A phenylalanine at the very end of the target chain, just after a proline, gives this site a hydrophobic tail beside a patch of strands flanked by charged residues. The target is a type II toxin-antitoxin system RelE/ParE family toxin from Embleya hyalina.

Target sequence: MSYAVAYAPAAEVELRRLGPDPLRAFERGMGVLARDPYGHGSGPARAGYEDCRDATVADVVIRYEVSKSVLRVTVVRATPSPF

Starting design, a 94-residue minibinder: MLEEAKRLVKRLRALDPAEQIDDQVATIKKLVRIVRAGGANKETNEAFIEAIKNYIKKIEEDLKKPSVSEEIKDKLSHYGFFFQQVLARLEAMQ

The binder lays helix 4 across the target's strands, around Val61, while helix 2 and the end of helix 4 meet the target's tail at Pro82 and Phe83. Every structure and binding outcome described here is a computational prediction, not a measurement. Mutations are always in the binder, and each mutant is made from, and compared with, the best design so far.

## Mutant 1

K29R/H78N/F82D/L90K is computed to be strongly unfavorable, and no reliable complex emerges. In the starting binder, His78 hydrogen bonds to target Asp54 and Thr79, Phe82 rests on target Val61, Thr79 and Pro82, and Lys29 and Leu90 meet the tail. Shortening His78 and putting charges at hydrophobic positions probably undermines this packing, though no single mutation can be blamed.

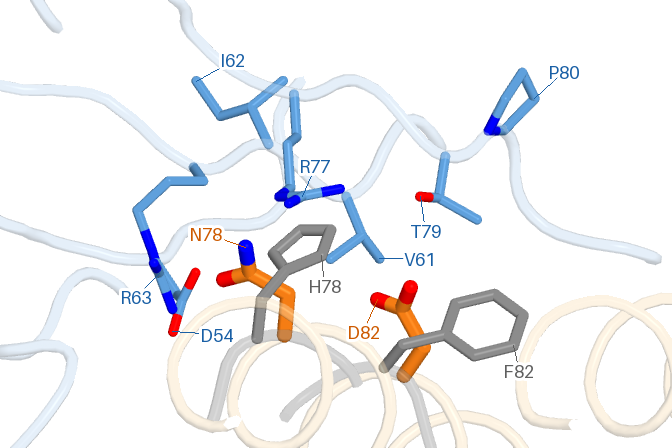
H78N and F82D are laid onto the earlier pose near target Asp54, Val61 and Thr79, with old side chains gray, new ones orange and target residues blue. The close-ups each come from a single predicted structure, whose polar contacts are dashed; a bond that most other predictions lack is treated as absent in the text.

## Mutant 2

The calculation disfavors K29F. On helix 2, the new ring lies against target Pro82 as the lysine did, while neighboring binder Ile28 loses its contact with that proline. The added bulk finds no new partner here, which may leave that loss uncompensated.

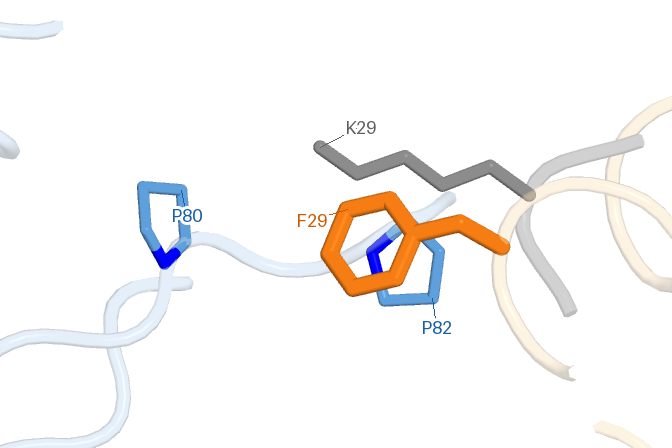
K29F is shown with target Pro80 and Pro82.

## Mutant 3

I28T/K29E/E70Y/F81E is heavily disfavored by the calculation. Binder Glu29 still meets target Pro82, but Thr28 does not, and Tyr70 replaces a salt bridge to target Arg46 with packing alone. Where binder Phe81 covered target Asp54, Ala55 and Val61, glutamate reaches only Val61, and its charge may be unwelcome near Asp54. Binder Ser77 also loses its target contacts, so the damage appears widespread.

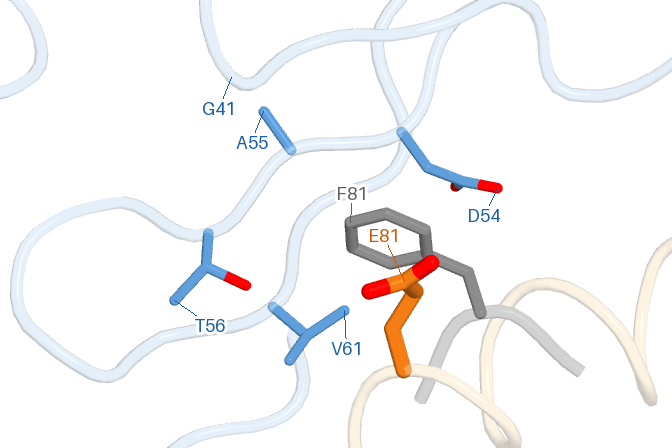
F81E is shown with target Asp54, Ala55, Thr56 and Val61.

## Mutant 4

F82S alone is computed to be highly unfavorable, leaving the binder without a dependable placement. The original ring on helix 4 spans target Val61, Thr79 and Pro82, linking the strands to the tail. A small, polar serine cannot fill that space, which suggests that binder Phe82 is a hydrophobic anchor.

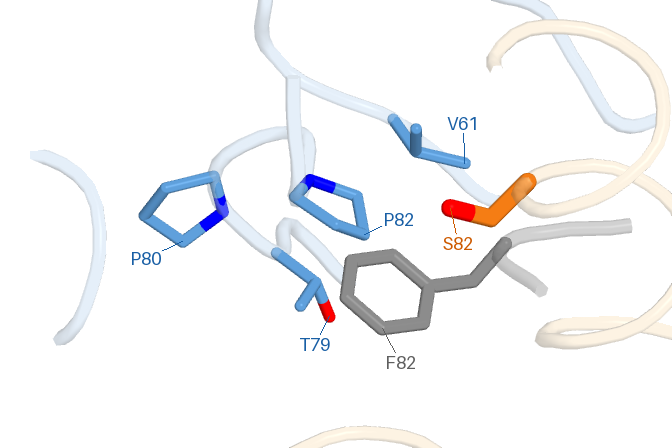
F82S is shown among target Val61, Thr79, Pro80 and Pro82.

## Mutant 5

R36Q/D74E/S77L/Q85E is computed to be unfavorable. Binder Gln36 settles against target Phe83, and Glu74 adds a salt bridge to target Arg46. However, Leu77 gives up the serine's hydrogen bond to target Arg63 and only grazes Arg46, Glu85 loosens from target Val61, and binder Ile28 leaves the tail. The losses apparently outweigh the gains, so a new salt bridge should not be judged in isolation.

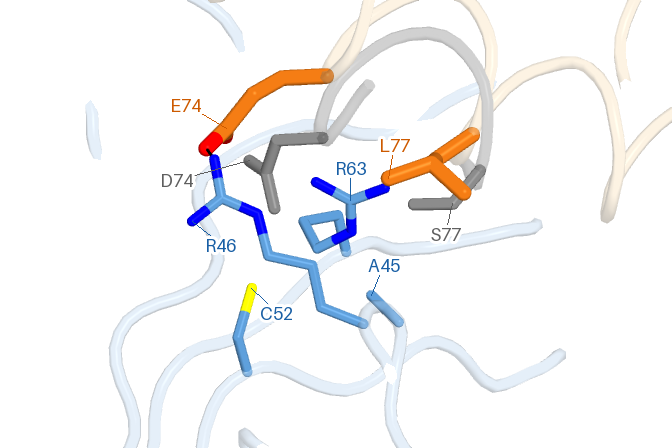
D74E and S77L are shown near target Ala45, Arg46 and Arg63.

## Mutant 6

The calculation strongly disfavors R89F and yields no trustworthy binding arrangement. Late in helix 4, binder Arg89 pairs its charge with target Asp59 while lying against target Phe83. A phenylalanine might pack there, but it cannot form the salt bridge, and its rigid ring may fit poorly where a flexible chain was.

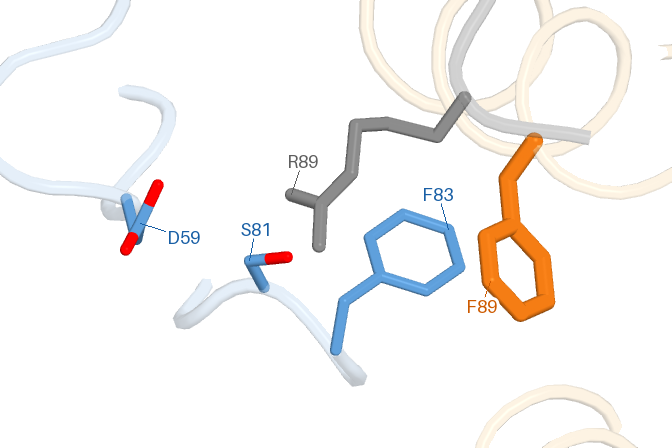
R89F is shown with target Asp59, Ser81 and Phe83.

## Mutant 7

F82M/Q85L/V86I/R89Q is computed to be very unfavorable, with a complex too uncertain to read. The original helix 4 residues cover the target from Val61 to the tail. Although the replacements are mostly hydrophobic, they remove both the anchoring ring and the charge facing target Asp59, and either loss could contribute.

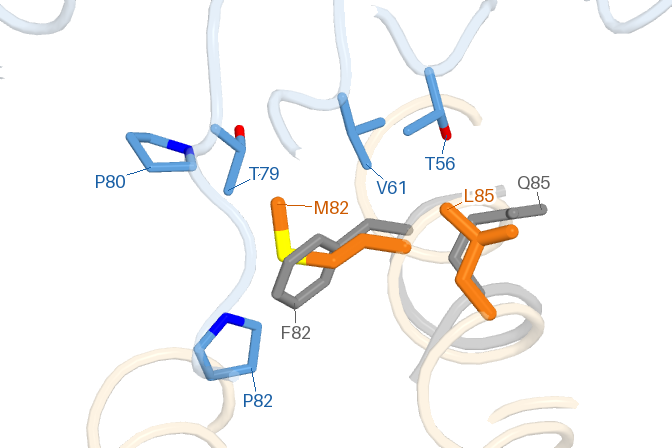
F82M and Q85L are laid onto the earlier pose near target Thr56, Val61, Thr79 and Pro82.

## Mutant 8

R89S is disfavored by the calculation, though less severely than R89F. Serine still touches target Phe83, but the salt bridge to target Asp59 disappears, as does the contact of binder Ile28 with target Pro82. Together, these single mutations suggest that positive charge matters at position 89 and that a bulky ring carries a further cost.

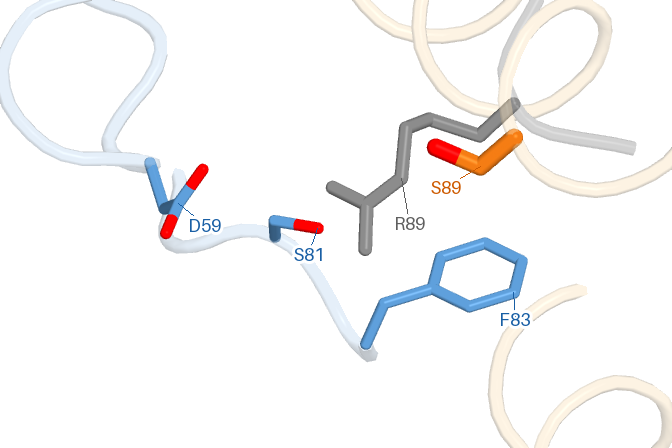
R89S is shown with target Asp59, Ser81 and Phe83.

## Mutant 9

H78Y is computed to be favorable, and this mutant replaces the starting design as the best design so far. In the middle of helix 4, tyrosine keeps the histidine's packing against target Val61, Ile62, Arg63 and Arg77, along with a hydrogen bond to Thr79. It gives up the bond to target Asp54 but gains bonds to the backbone of Val61 and Thr79. The longer side chain probably brings its hydroxyl within reach of the strands' main chain while the ring stays seated.

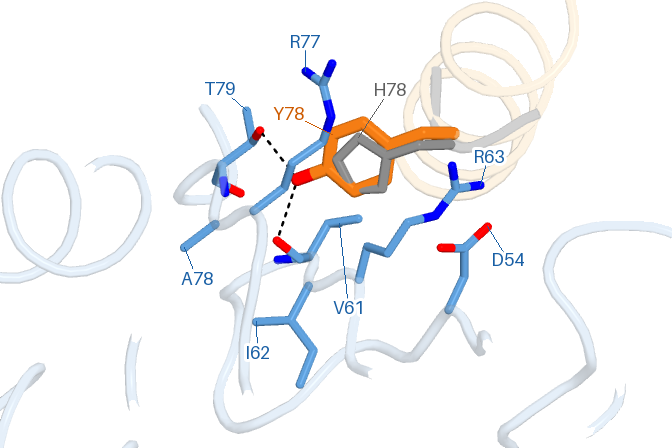
H78Y is shown among target Asp54, Val61, Ile62, Arg63, Arg77 and Thr79.

## Mutant 10

The calculation favors Q24I, which is carried forward with H78Y. Neither residue at this helix 2 position makes a lasting contact with the target, and binder Ser77 loses a hydrogen bond to the backbone of target Ala45. The contacts therefore do not explain the gain, although an effect on the binder's own fold is possible.

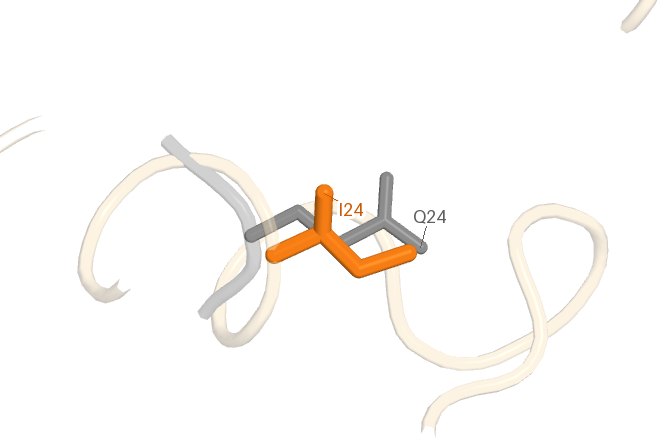
Q24I is shown with no target residue close enough to be drawn.

## Mutant 11

K29R/E70R/D74E/R89K is computed to be unfavorable. Binder Arg29 gains hydrogen bonds to the backbone of target Pro80 and Ser81, Glu74 pairs with target Arg46, and Lys89 preserves the bridge to target Asp59. Against this, Arg70 puts a positive charge beside Arg46 where there was a salt bridge. Binder Ser77 also lets go of target Arg46 and Arg63, and binder Phe82 of target Val61. Repulsion and looser packing are both plausible causes.

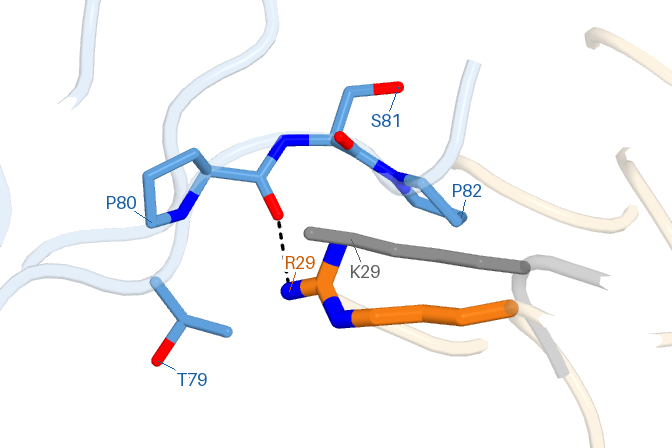
K29R is shown with target Thr79, Pro80, Ser81 and Pro82.

## Mutant 12

D74Q is computed to be roughly neutral and is not kept. This helix 4 position bonds to target Arg63 through its own backbone, an interaction that survives the swap, and glutamine adds a side-chain hydrogen bond to the same arginine. Binder Glu70 gains a bond to target Tyr49, but binder Lys73 comes up against the similarly charged target Arg46, perhaps cancelling the benefit.

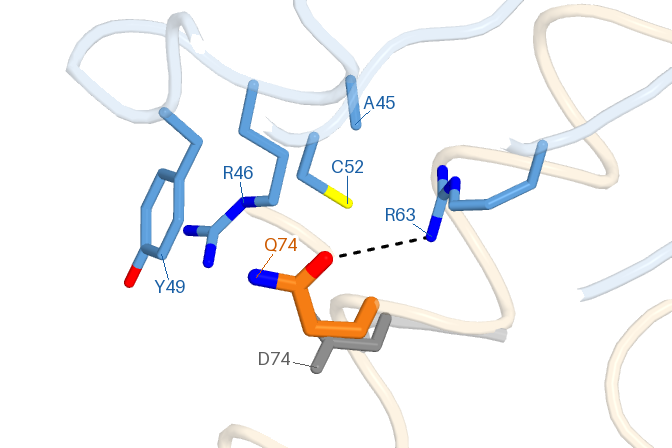
D74Q is shown near target Arg46, Tyr49 and Arg63.

## Mutant 13

R36Q/F81W/V86R/L90A is strongly disfavored by the calculation, which finds no convincing way to place the binder. Beforehand, binder Arg36, Val86 and Leu90 all touch target Phe83, and Phe81 lies on the target's strands. A large charged residue at 86 and a small one at 90 could spoil the seat for the tail, while tryptophan may crowd the strands, but these effects cannot be separated.

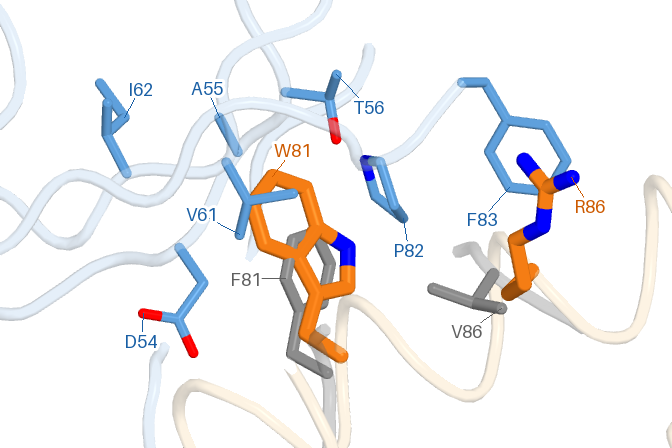
F81W and V86R are laid onto the earlier pose near target Asp54, Val61, Pro82 and Phe83.

## Mutant 14

I28L/V32M/L90I/M93I is computed to be highly unfavorable. On helix 2, Leu28 and Met32 retain contact with target Pro82 and Phe83, respectively. On helix 4, both new isoleucines lose touch with Phe83. Isoleucine branches close to the backbone and may not project as leucine and methionine do, suggesting that shape matters here even when hydrophobic character is conserved.

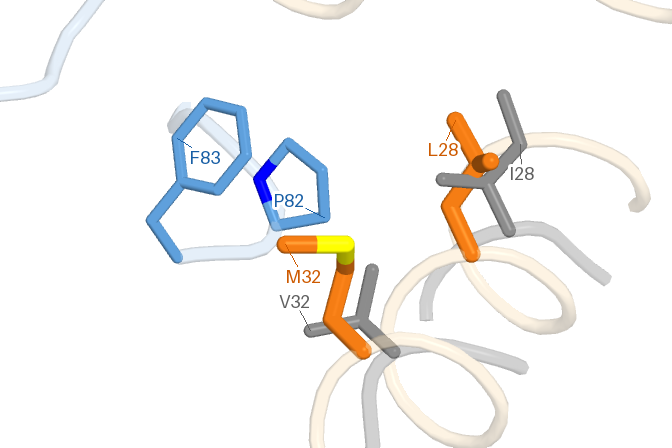
V32M and I28L are shown with target Pro82 and Phe83.

## Mutant 15

The calculation heavily disfavors Q85M. On helix 4, the glutamine hydrogen bonds to target Thr56 and rests on Val61, whereas methionine only packs, against Asp54 and Val61. The binder shifts: its Asp74 now pairs with target Arg77, its Glu70 loses target Arg46, and its Ile28 and Lys29 leave the tail. The polar amide may help hold the helix in register.

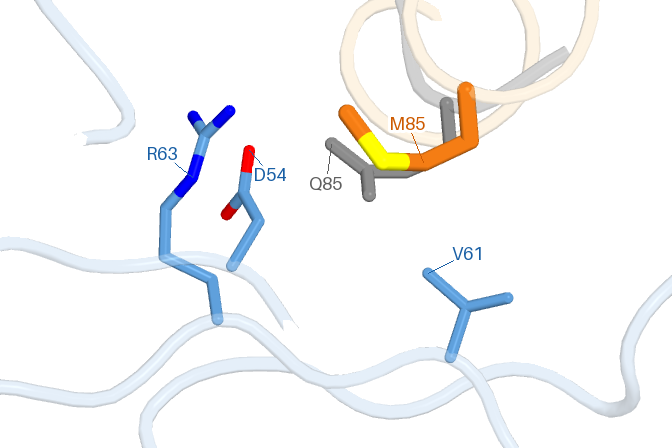
Q85M is shown near target Asp54, Val61 and Arg63, with the old binder laid onto the new pose.

## Mutant 16

K29F/I72L/D74Q/K75L is favored by the calculation, and all four mutations are kept. Binder Phe29 now covers target Ser81 as well as Pro82, and Gln74 retains the backbone bond to target Arg63. Leu72, like its predecessor, has no stable target partner, and Leu75 only brushes target Arg77, where the lysine packed. Binder Ile28 and Val86 lose their tail contacts, and Lys73 moves against target Arg46.

These contacts do not clearly explain the gain. Alone, K29F was unfavorable in the starting design and D74Q was neutral, so the benefit may come from the leucines or from the combination.

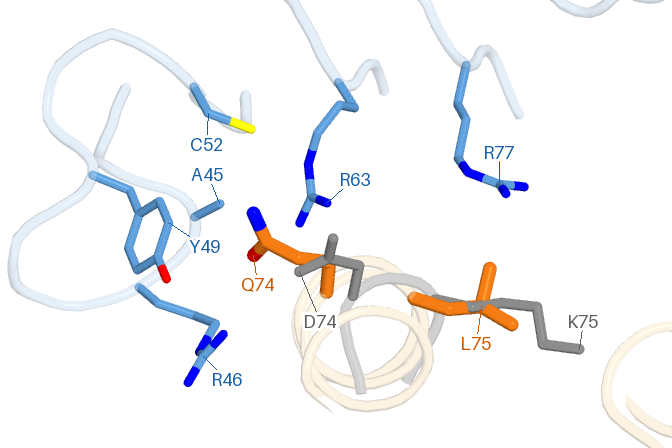
D74Q and K75L are shown near target Arg46, Tyr49, Arg63 and Arg77.

## The final design and what the target wants

The best design overall is mutant 16, which carries Q24I/K29F/I72L/D74Q/K75L/H78Y. It is computed to be far more favorable than the starting design, and its interface is predicted with confidence.

Final sequence: MLEEAKRLVKRLRALDPAEQIDDIVATIFKLVRIVRAGGANKETNEAFIEAIKNYIKKIEEDLKKPSVSEELKQLLSYYGFFFQQVLARLEAMQ

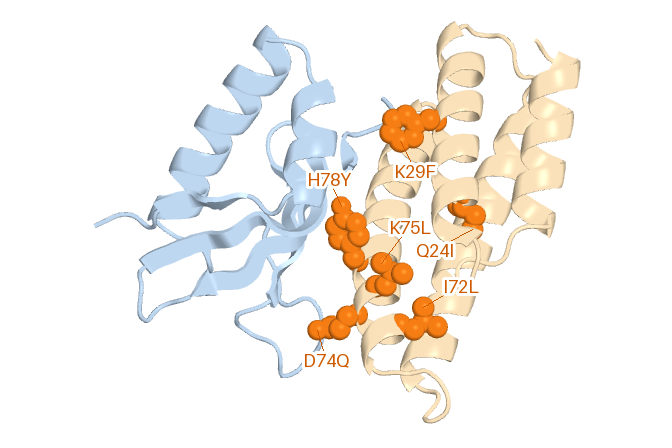
The whole final complex is shown with the target pale blue, the binder pale orange and the side chains that differ from the start as orange spheres.

The predictions favor an aromatic center on helix 4: Tyr78 to pack on the target's strands and bond to their backbone, Phe82 to span strands and tail, and, on less direct evidence, Phe81 over target Val61. Around this center they favor polar partners, with Arg89 facing target Asp59, Gln85 beside target Val61 and, judging from combined mutations, Glu70 facing target Arg46 and Ser77 bonding to target Arg63.

The target's tail is modelled against binder Phe29, Val32, Arg36, Leu90 and Met93, a mostly hydrophobic surface whose shape seems to matter. Away from the contacts, isoleucine is favored at position 24. The predictions argue against a small polar residue at 82, an uncharged one at 89 and methionine at 85. More tentatively, they also argue against new charges in the aromatic center, a positive residue at 70, and isoleucines at 90 and 93 that fall short of the target's terminal phenylalanine.